# Side-chain chemistry at a nanobody interface with an anti-sigma factor antagonist

The site on this anti-sigma factor antagonist from Dermacoccaceae mixes nonpolar side chains with charged groups and exposed backbone across helices and loops. A binder must cover the nonpolar surface while leaving polar groups either paired or in contact with water.

Target sequence: MKDCPGDATDLTPKGPPVTDLDITGTDEGDFTVVRLVGDVDVSAAARLRDGLGRLITAPDEKVLVDLTDVPFLDSTGLGVLVARLKQLRQGGGDLGLVVPSERLMRNLRITGLDRVFNVYGSVREAVSGK

Starting nanobody (VHH, 118 residues): EVQLVESGGGLVQPGRSLTLSCAASGFSVSGQNLGWYRQAPGKQRELVAAIIFGYTAAADSVKGRFTISRDNAKNSIYLQMNSLRPEDTALYYCARIYQEGTDEKFVWGQGTQVTVSS

Structure prediction before any mutation:
Amino acid sequence: MKDCPGDATDLTPKGPPVTDLDITGTDEGDFTVVRLVGDVDVSAAARLRDGLGRLITAPDEKVLVDLTDVPFLDSTGLGVLVARLKQLRQGGGDLGLVVPSERLMRNLRITGLDRVFNVYGSVREAVSGK
Amino acid sequence: EVQLVESGGGLVQPGRSLTLSCAASGFSVSGQNLGWYRQAPGKQRELVAAIIFGYTAAADSVKGRFTISRDNAKNSIYLQMNSLRPEDTALYYCARIYQEGTDEKFVWGQGTQVTVSS
């Protein structure tokens, strides 16, 4: 079986990668902070799911998903976040949201998801809110 | 056609219980996002309890007292209301919650009146 050279190196320009969801992780106290940049919709769902799987390595992990730079979060993206929340809570962990945008917070309130997730205005608030 | 029909409202004394029912037709309740909302006179419609992606959520004012549930076999959802208070007096609506683009949209029932009074 022969490896494709493109798998090890990016030999061809990819079309529209700049609008893709960017997912990075840091540790802040006891939390794994996952920062998202870009729209979280059906086109980003697999990328979000895979990124969370890569960054969350323990079943009891305490995770914060930072939505500061997420202009749009639809029901597909929310479903991915809820699925991970369920897995973490089964393991003794949790997944909270950092939601500084009032528009996004309003969308959470109307569906009741602000009562399913622990929601914070900033990462500092979440880390210090013990 | 898609319809939601609420029933079970009425006049009850404070501290008593009541169960609201919402029968769905034209779609299966299984796997759907569904909720109960209420509107008192002169107030805006507010969330009471919802099933969202398999999780249940409830407004703080009813948490611990009201429980939403789903029965797929009867294609219905329910609201069990315990320890009723006069401030729970409202017209109660069942809703299917779905997304169109980036906006949440609702299919509403006609509502059932709950009045909590001595």

All structures and binding effects described here are computed, and none is measured. Each round makes one mutation in the parent sequence, the best design so far, and only improvements are carried forward.

## 1. Q99W

Compared with the parent sequence, Q99W is predicted to bind worse. In CDR3, Gln99 lies against target Asp74 and Ser75 and hydrogen-bonds to the serine's backbone and side chain. Losing these bonds may be costly, but the variant cannot be placed reliably, so the explanation is tentative.

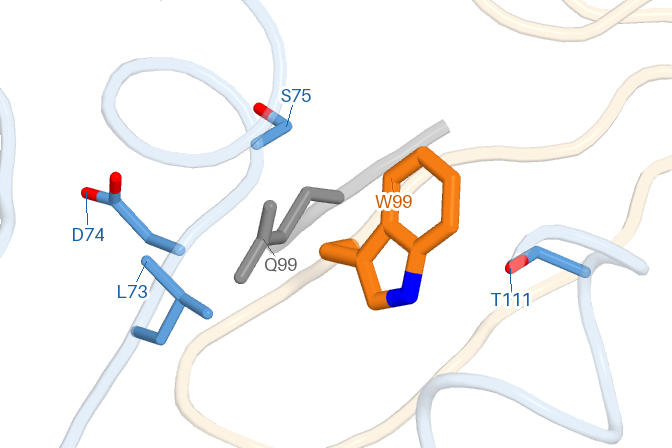
Q99W overlaid on the earlier pose, with the old side chain gray, the new one orange, and target Leu73, Asp74, Ser75 and Thr111 blue. Only one of the repeated predictions is pictured each time, with dashes for its possible hydrogen bonds; some don't hold up in repeat predictions, and the text doesn't count them.

## 2. E104P

For E104P, predicted affinity improves. Glu104 in CDR3 contacts target Thr111, whereas proline also reaches Asn107 and Ile110. The pose shifts, and binder Tyr37 moves its hydrogen bond from the backbone of target Ile110 to that of Thr111. A rigid, uncharged ring plausibly suits this partly nonpolar patch better than a carboxylate. E104P is carried forward.

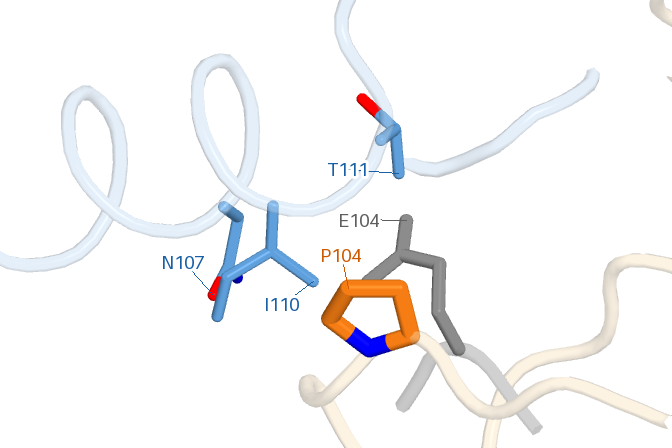
E104P beside target Asn107, Ile110 and Thr111.

## 3. T102G

T102G neither helps nor hurts modelled binding. This CDR3 position loses contact with target Phe72 but keeps its backbone hydrogen bond to Asn107. Target Arg103 gains a hydrogen bond with binder Gly101 and a salt bridge with binder Asp103, which may compensate.

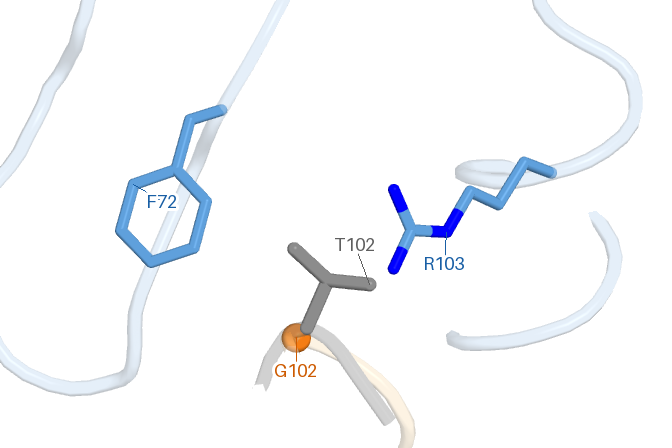
T102G with target Phe72 and Arg103.

## 4. A58Y

Against the parent sequence, A58Y is predicted to bind far better. Ala58 in CDR2 only grazes target Val116, while Tyr58 hydrogen-bonds through its backbone to Arg115. The pose shifts: binder Tyr37 returns to target Ile110, and binder Phe53 gains contact with target Leu78. A backbone bond does not require tyrosine, so the benefit may come from this repositioning. The parent sequence becomes A58Y/E104P.

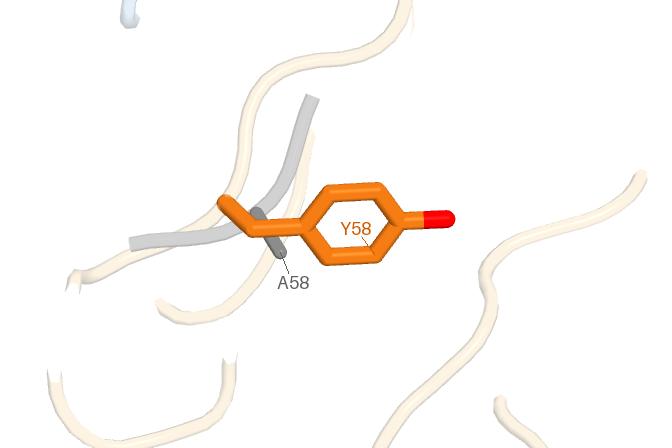
A58Y, with the old binder overlaid on the new pose.

## 5. P104S

Predicted affinity holds steady with P104S. Binder Pro104 rests against target Asn107 and Thr111, whereas serine concentrates on Asn107, hydrogen-bonding to its backbone and side chain. Binder Asp103 loses its own bond to that residue. The polar gains appear to balance the losses.

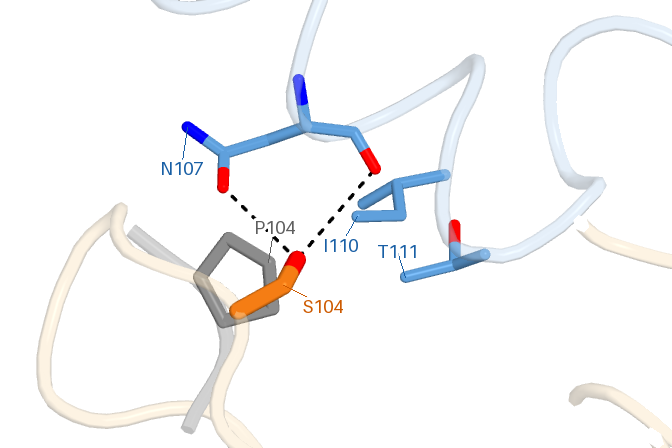
P104S with target Asn107, Ile110 and Thr111.

## 6. A50M

A50M greatly hurts computed binding. Ala50 in CDR2 scarcely reaches target Thr111. Methionine contacts target Leu113, but binder Tyr37 loses its packing against target Ile110, and binder Tyr55 leaves target Val82 and Leu85. The longer side chain probably crowds its neighbours out of position.

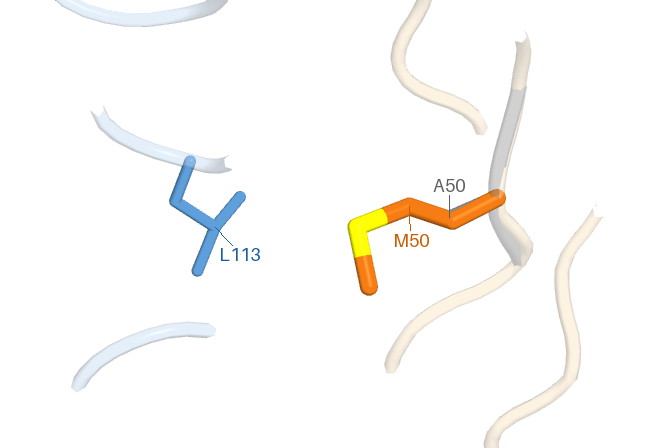
A50M near target Leu113, with the old binder overlaid on the new pose.

## 7. P104N

P104N is predicted to bind far worse than the parent sequence. Binder Asn104 keeps proline's contact with target Thr111, touches Ile110 and hydrogen-bonds to the Asn107 backbone. However, binder Thr102 and Asp103 lose hydrogen bonds to target Leu73 and Asn107, respectively. Since serine is tolerated, the amide's size or geometry is a likelier cause than polarity alone.

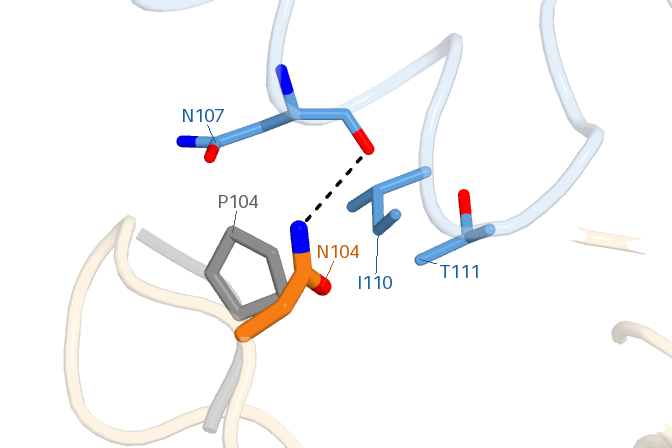
P104N beside target Asn107, Ile110 and Thr111.

## 8. F53A

For F53A, predicted affinity declines sharply. Phe53 in CDR2 spans target Ser75, Leu78, Gly79, Val82 and Leu113, while alanine merely brushes Ser75, Thr76 and Gly79. The pose shifts, and binder Ile52 loses target Leu113. A methyl group seems too small to cover this largely nonpolar surface, where glycine leaves room for a ring.

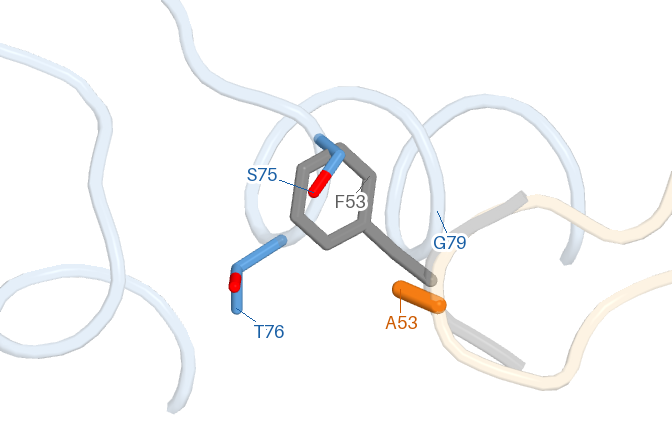
F53A near target Ser75, Thr76 and Gly79, with the old binder overlaid on the new pose.

## 9. T102Q

T102Q leaves modelled binding about the same. Binder Thr102 hydrogen-bonds to the backbone of target Pro71 and Leu73, whereas glutamine lies against Phe72 and Arg103. Both bond to target Asn107 through their own backbone, which may matter more than either side chain.

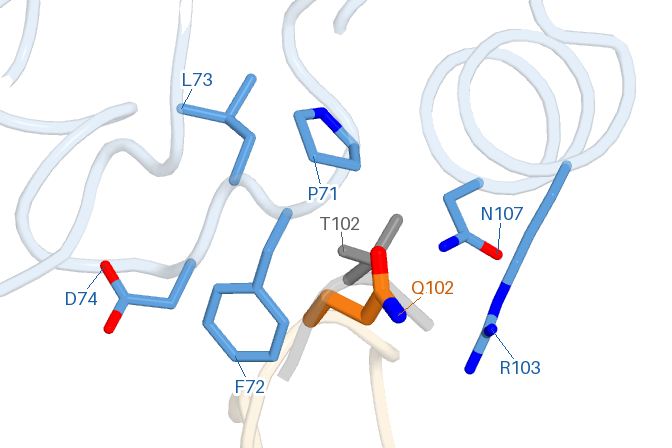
T102Q among target Pro71, Phe72, Leu73, Arg103 and Asn107.

## 10. F53T

Relative to the parent sequence, predicted binding of F53T is far worse. Of the target residues under the phenyl ring, threonine retains only Val82, and it adds a backbone hydrogen bond to target Lys86. As with alanine, lost nonpolar coverage is the likely cost.

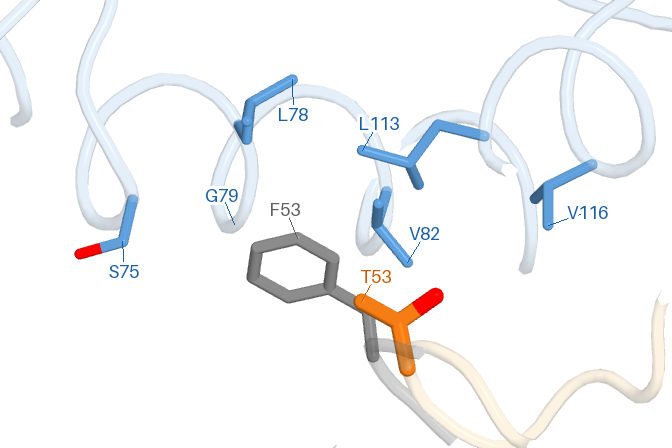
F53T with target Ser75, Leu78, Gly79, Val82 and Leu113.

## 11. T102G

With T102G, now made in A58Y/E104P, predicted affinity holds steady. Glycine gives up threonine's hydrogen bonds to target Pro71 and Leu73 but preserves the backbone bond to Asn107, again suggesting that the side chain is dispensable.

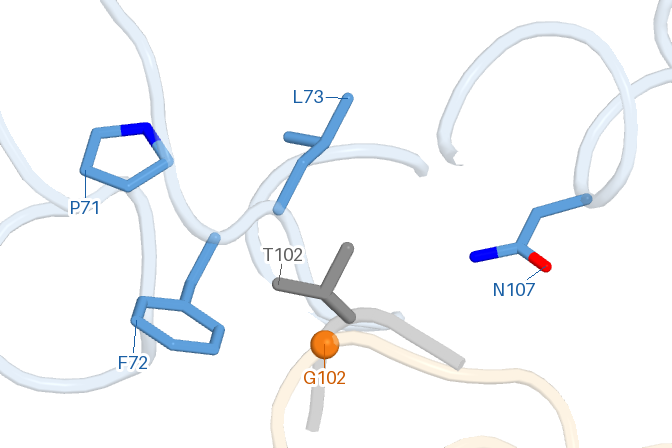
T102G beside target Pro71, Phe72, Leu73 and Asn107.

## 12. D103L

D103L hurts computed binding. Asp103 in CDR3 forms a salt bridge with target Arg103 and a hydrogen bond with Asn107. Leucine can form neither and makes only glancing contact with both, so this part of the target appears to prefer a charged or polar partner.

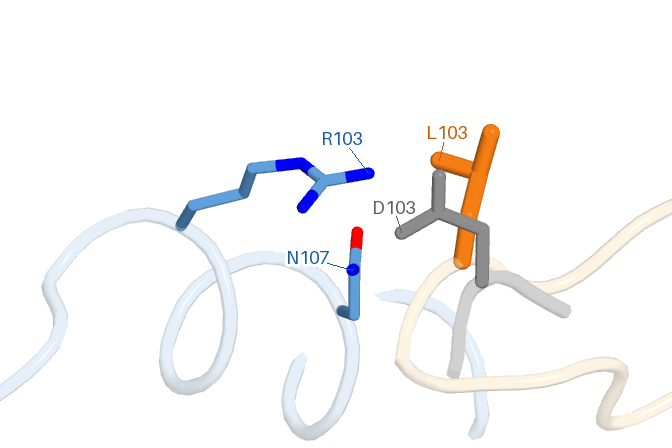
D103L with target Arg103 and Asn107.

## 13. Y58E

Y58E is predicted to bind far worse than the parent sequence. Glutamate loses the backbone bond to target Arg115 and only skims Lys86 and Val116. The pose shifts, separating binder Tyr37 from target Ile110 and binder Ile52 from target Leu113. Tyrosine may support a seating that neither alanine nor glutamate maintains.

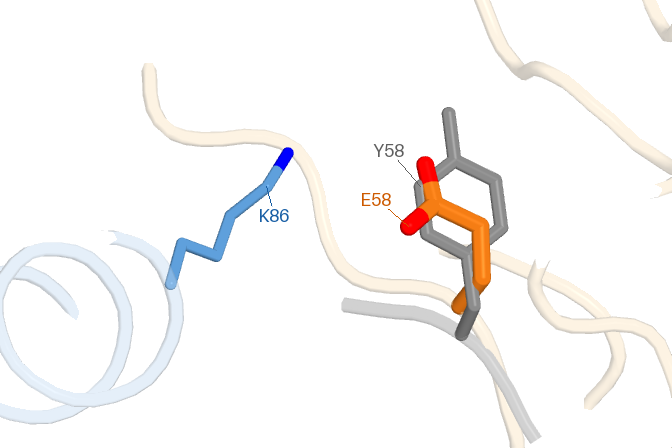
Y58E near target Lys86, with the old binder overlaid on the new pose.

## 14. Q99W

For Q99W, now made in A58Y/E104P, predicted affinity improves. Here binder Gln99 contacts target Asp74 and hydrogen-bonds to the Leu73 backbone. Tryptophan trades that bond for broad packing across target Asp74, Ser75, Leu78, Thr111 and Leu113. The contrast with round 1 suggests that the intervening mutations let the indole fit, although their roles are not separated. Q99W is carried forward.

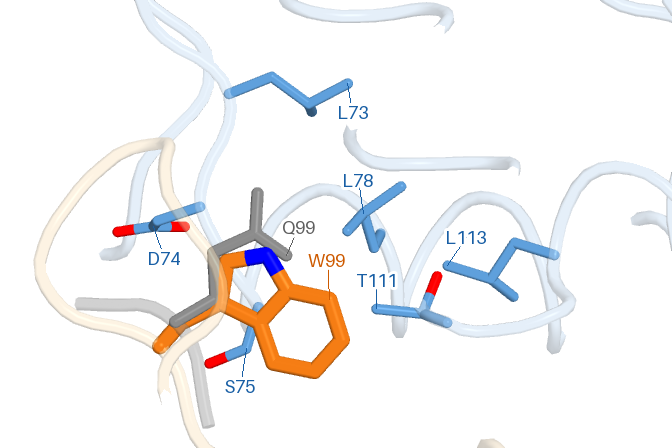
Q99W among target Leu73, Asp74, Ser75, Leu78, Thr111 and Leu113.

## 15. Y55T

Y55T neither helps nor hurts modelled binding. Tyr55 in CDR2 covers target Val82, Leu85 and Val116, while threonine keeps only Val116. The contacts do not explain why this loss is tolerated.

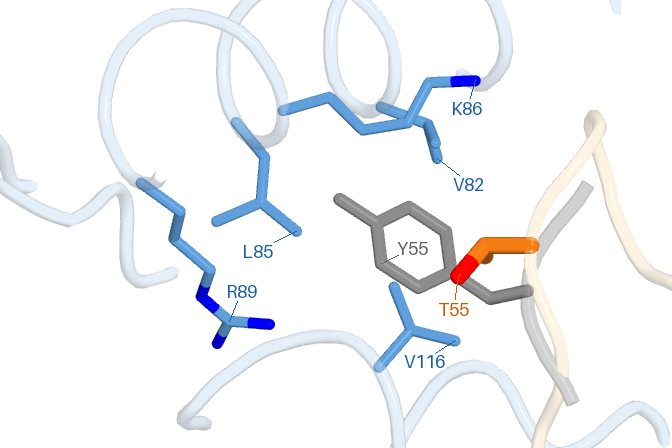
Y55T with target Val82, Leu85, Lys86, Arg89 and Val116.

## 16. Y55L

Predicted binding of Y55L is about equal to that of the parent sequence. Leucine keeps target Val82 and Val116 and exchanges Leu85 for Lys86. Together with threonine, it suggests that this position does not need an aromatic ring.

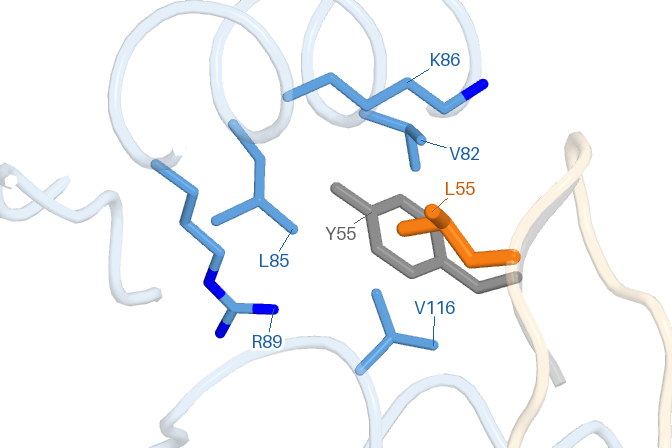
Y55L with target Val82, Leu85, Lys86, Arg89 and Val116.

## 17. T102S

Predicted affinity holds steady for T102S. Serine contacts target Phe72 in place of Leu73 and Arg103, and binder Asp103 loses its hydrogen bond to target Asn107. The backbone bond from position 102 to that asparagine persists, consistent with the tolerance of glycine and glutamine.

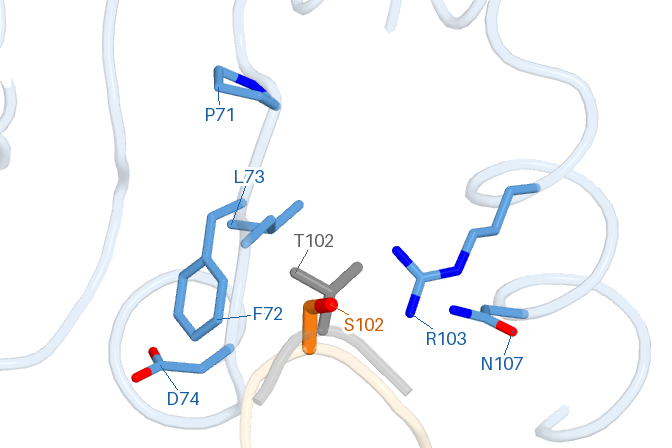
T102S among target Phe72, Leu73, Arg103 and Asn107.

## What the predictions favor

The best design is A58Y/Q99W/E104P, which has a confidently modelled interface and is predicted to bind far better than the starting nanobody.

Final sequence: EVQLVESGGGLVQPGRSLTLSCAASGFSVSGQNLGWYRQAPGKQRELVAAIIFGYTAYADSVKGRFTISRDNAKNSIYLQMNSLRPEDTALYYCARIYWEGTDPKFVWGQGTQVTVSS

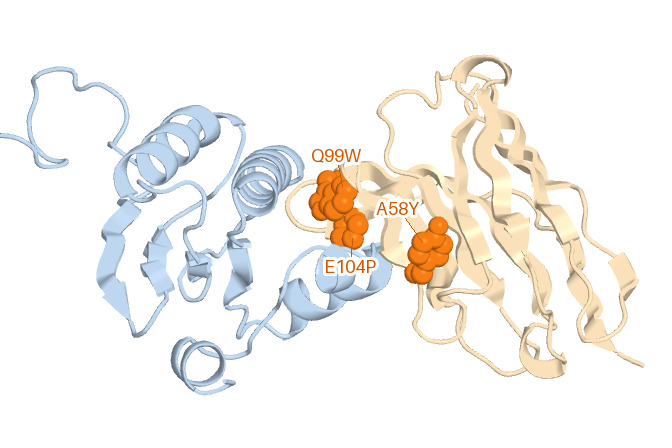
The final complex, with the target pale blue, the binder pale orange and side chains that differ from the start as orange spheres.

The predictions favor large aromatic side chains at binder positions 53 and 99, over the target surface around Leu78 and Leu113, although Trp99 helps only in the later background. They also favor Tyr58, apparently for the pose it supports, and Asp103 opposite target Arg103. Binder position 104 suits a compact residue, either proline or serine.

Framework residues Tyr37 and Asp60 add a hydrogen bond to the backbone of target Ile110 and a salt bridge with target Arg115, respectively, though neither is varied. Binder positions 55 and 102 tolerate every substitution tried.

On the binder, the predictions disfavor small residues at 53, methionine at 50, alanine or glutamate at 58, leucine at 103, and asparagine or glutamate at 104. A new contact appears useful only when it outweighs what it displaces elsewhere in the interface.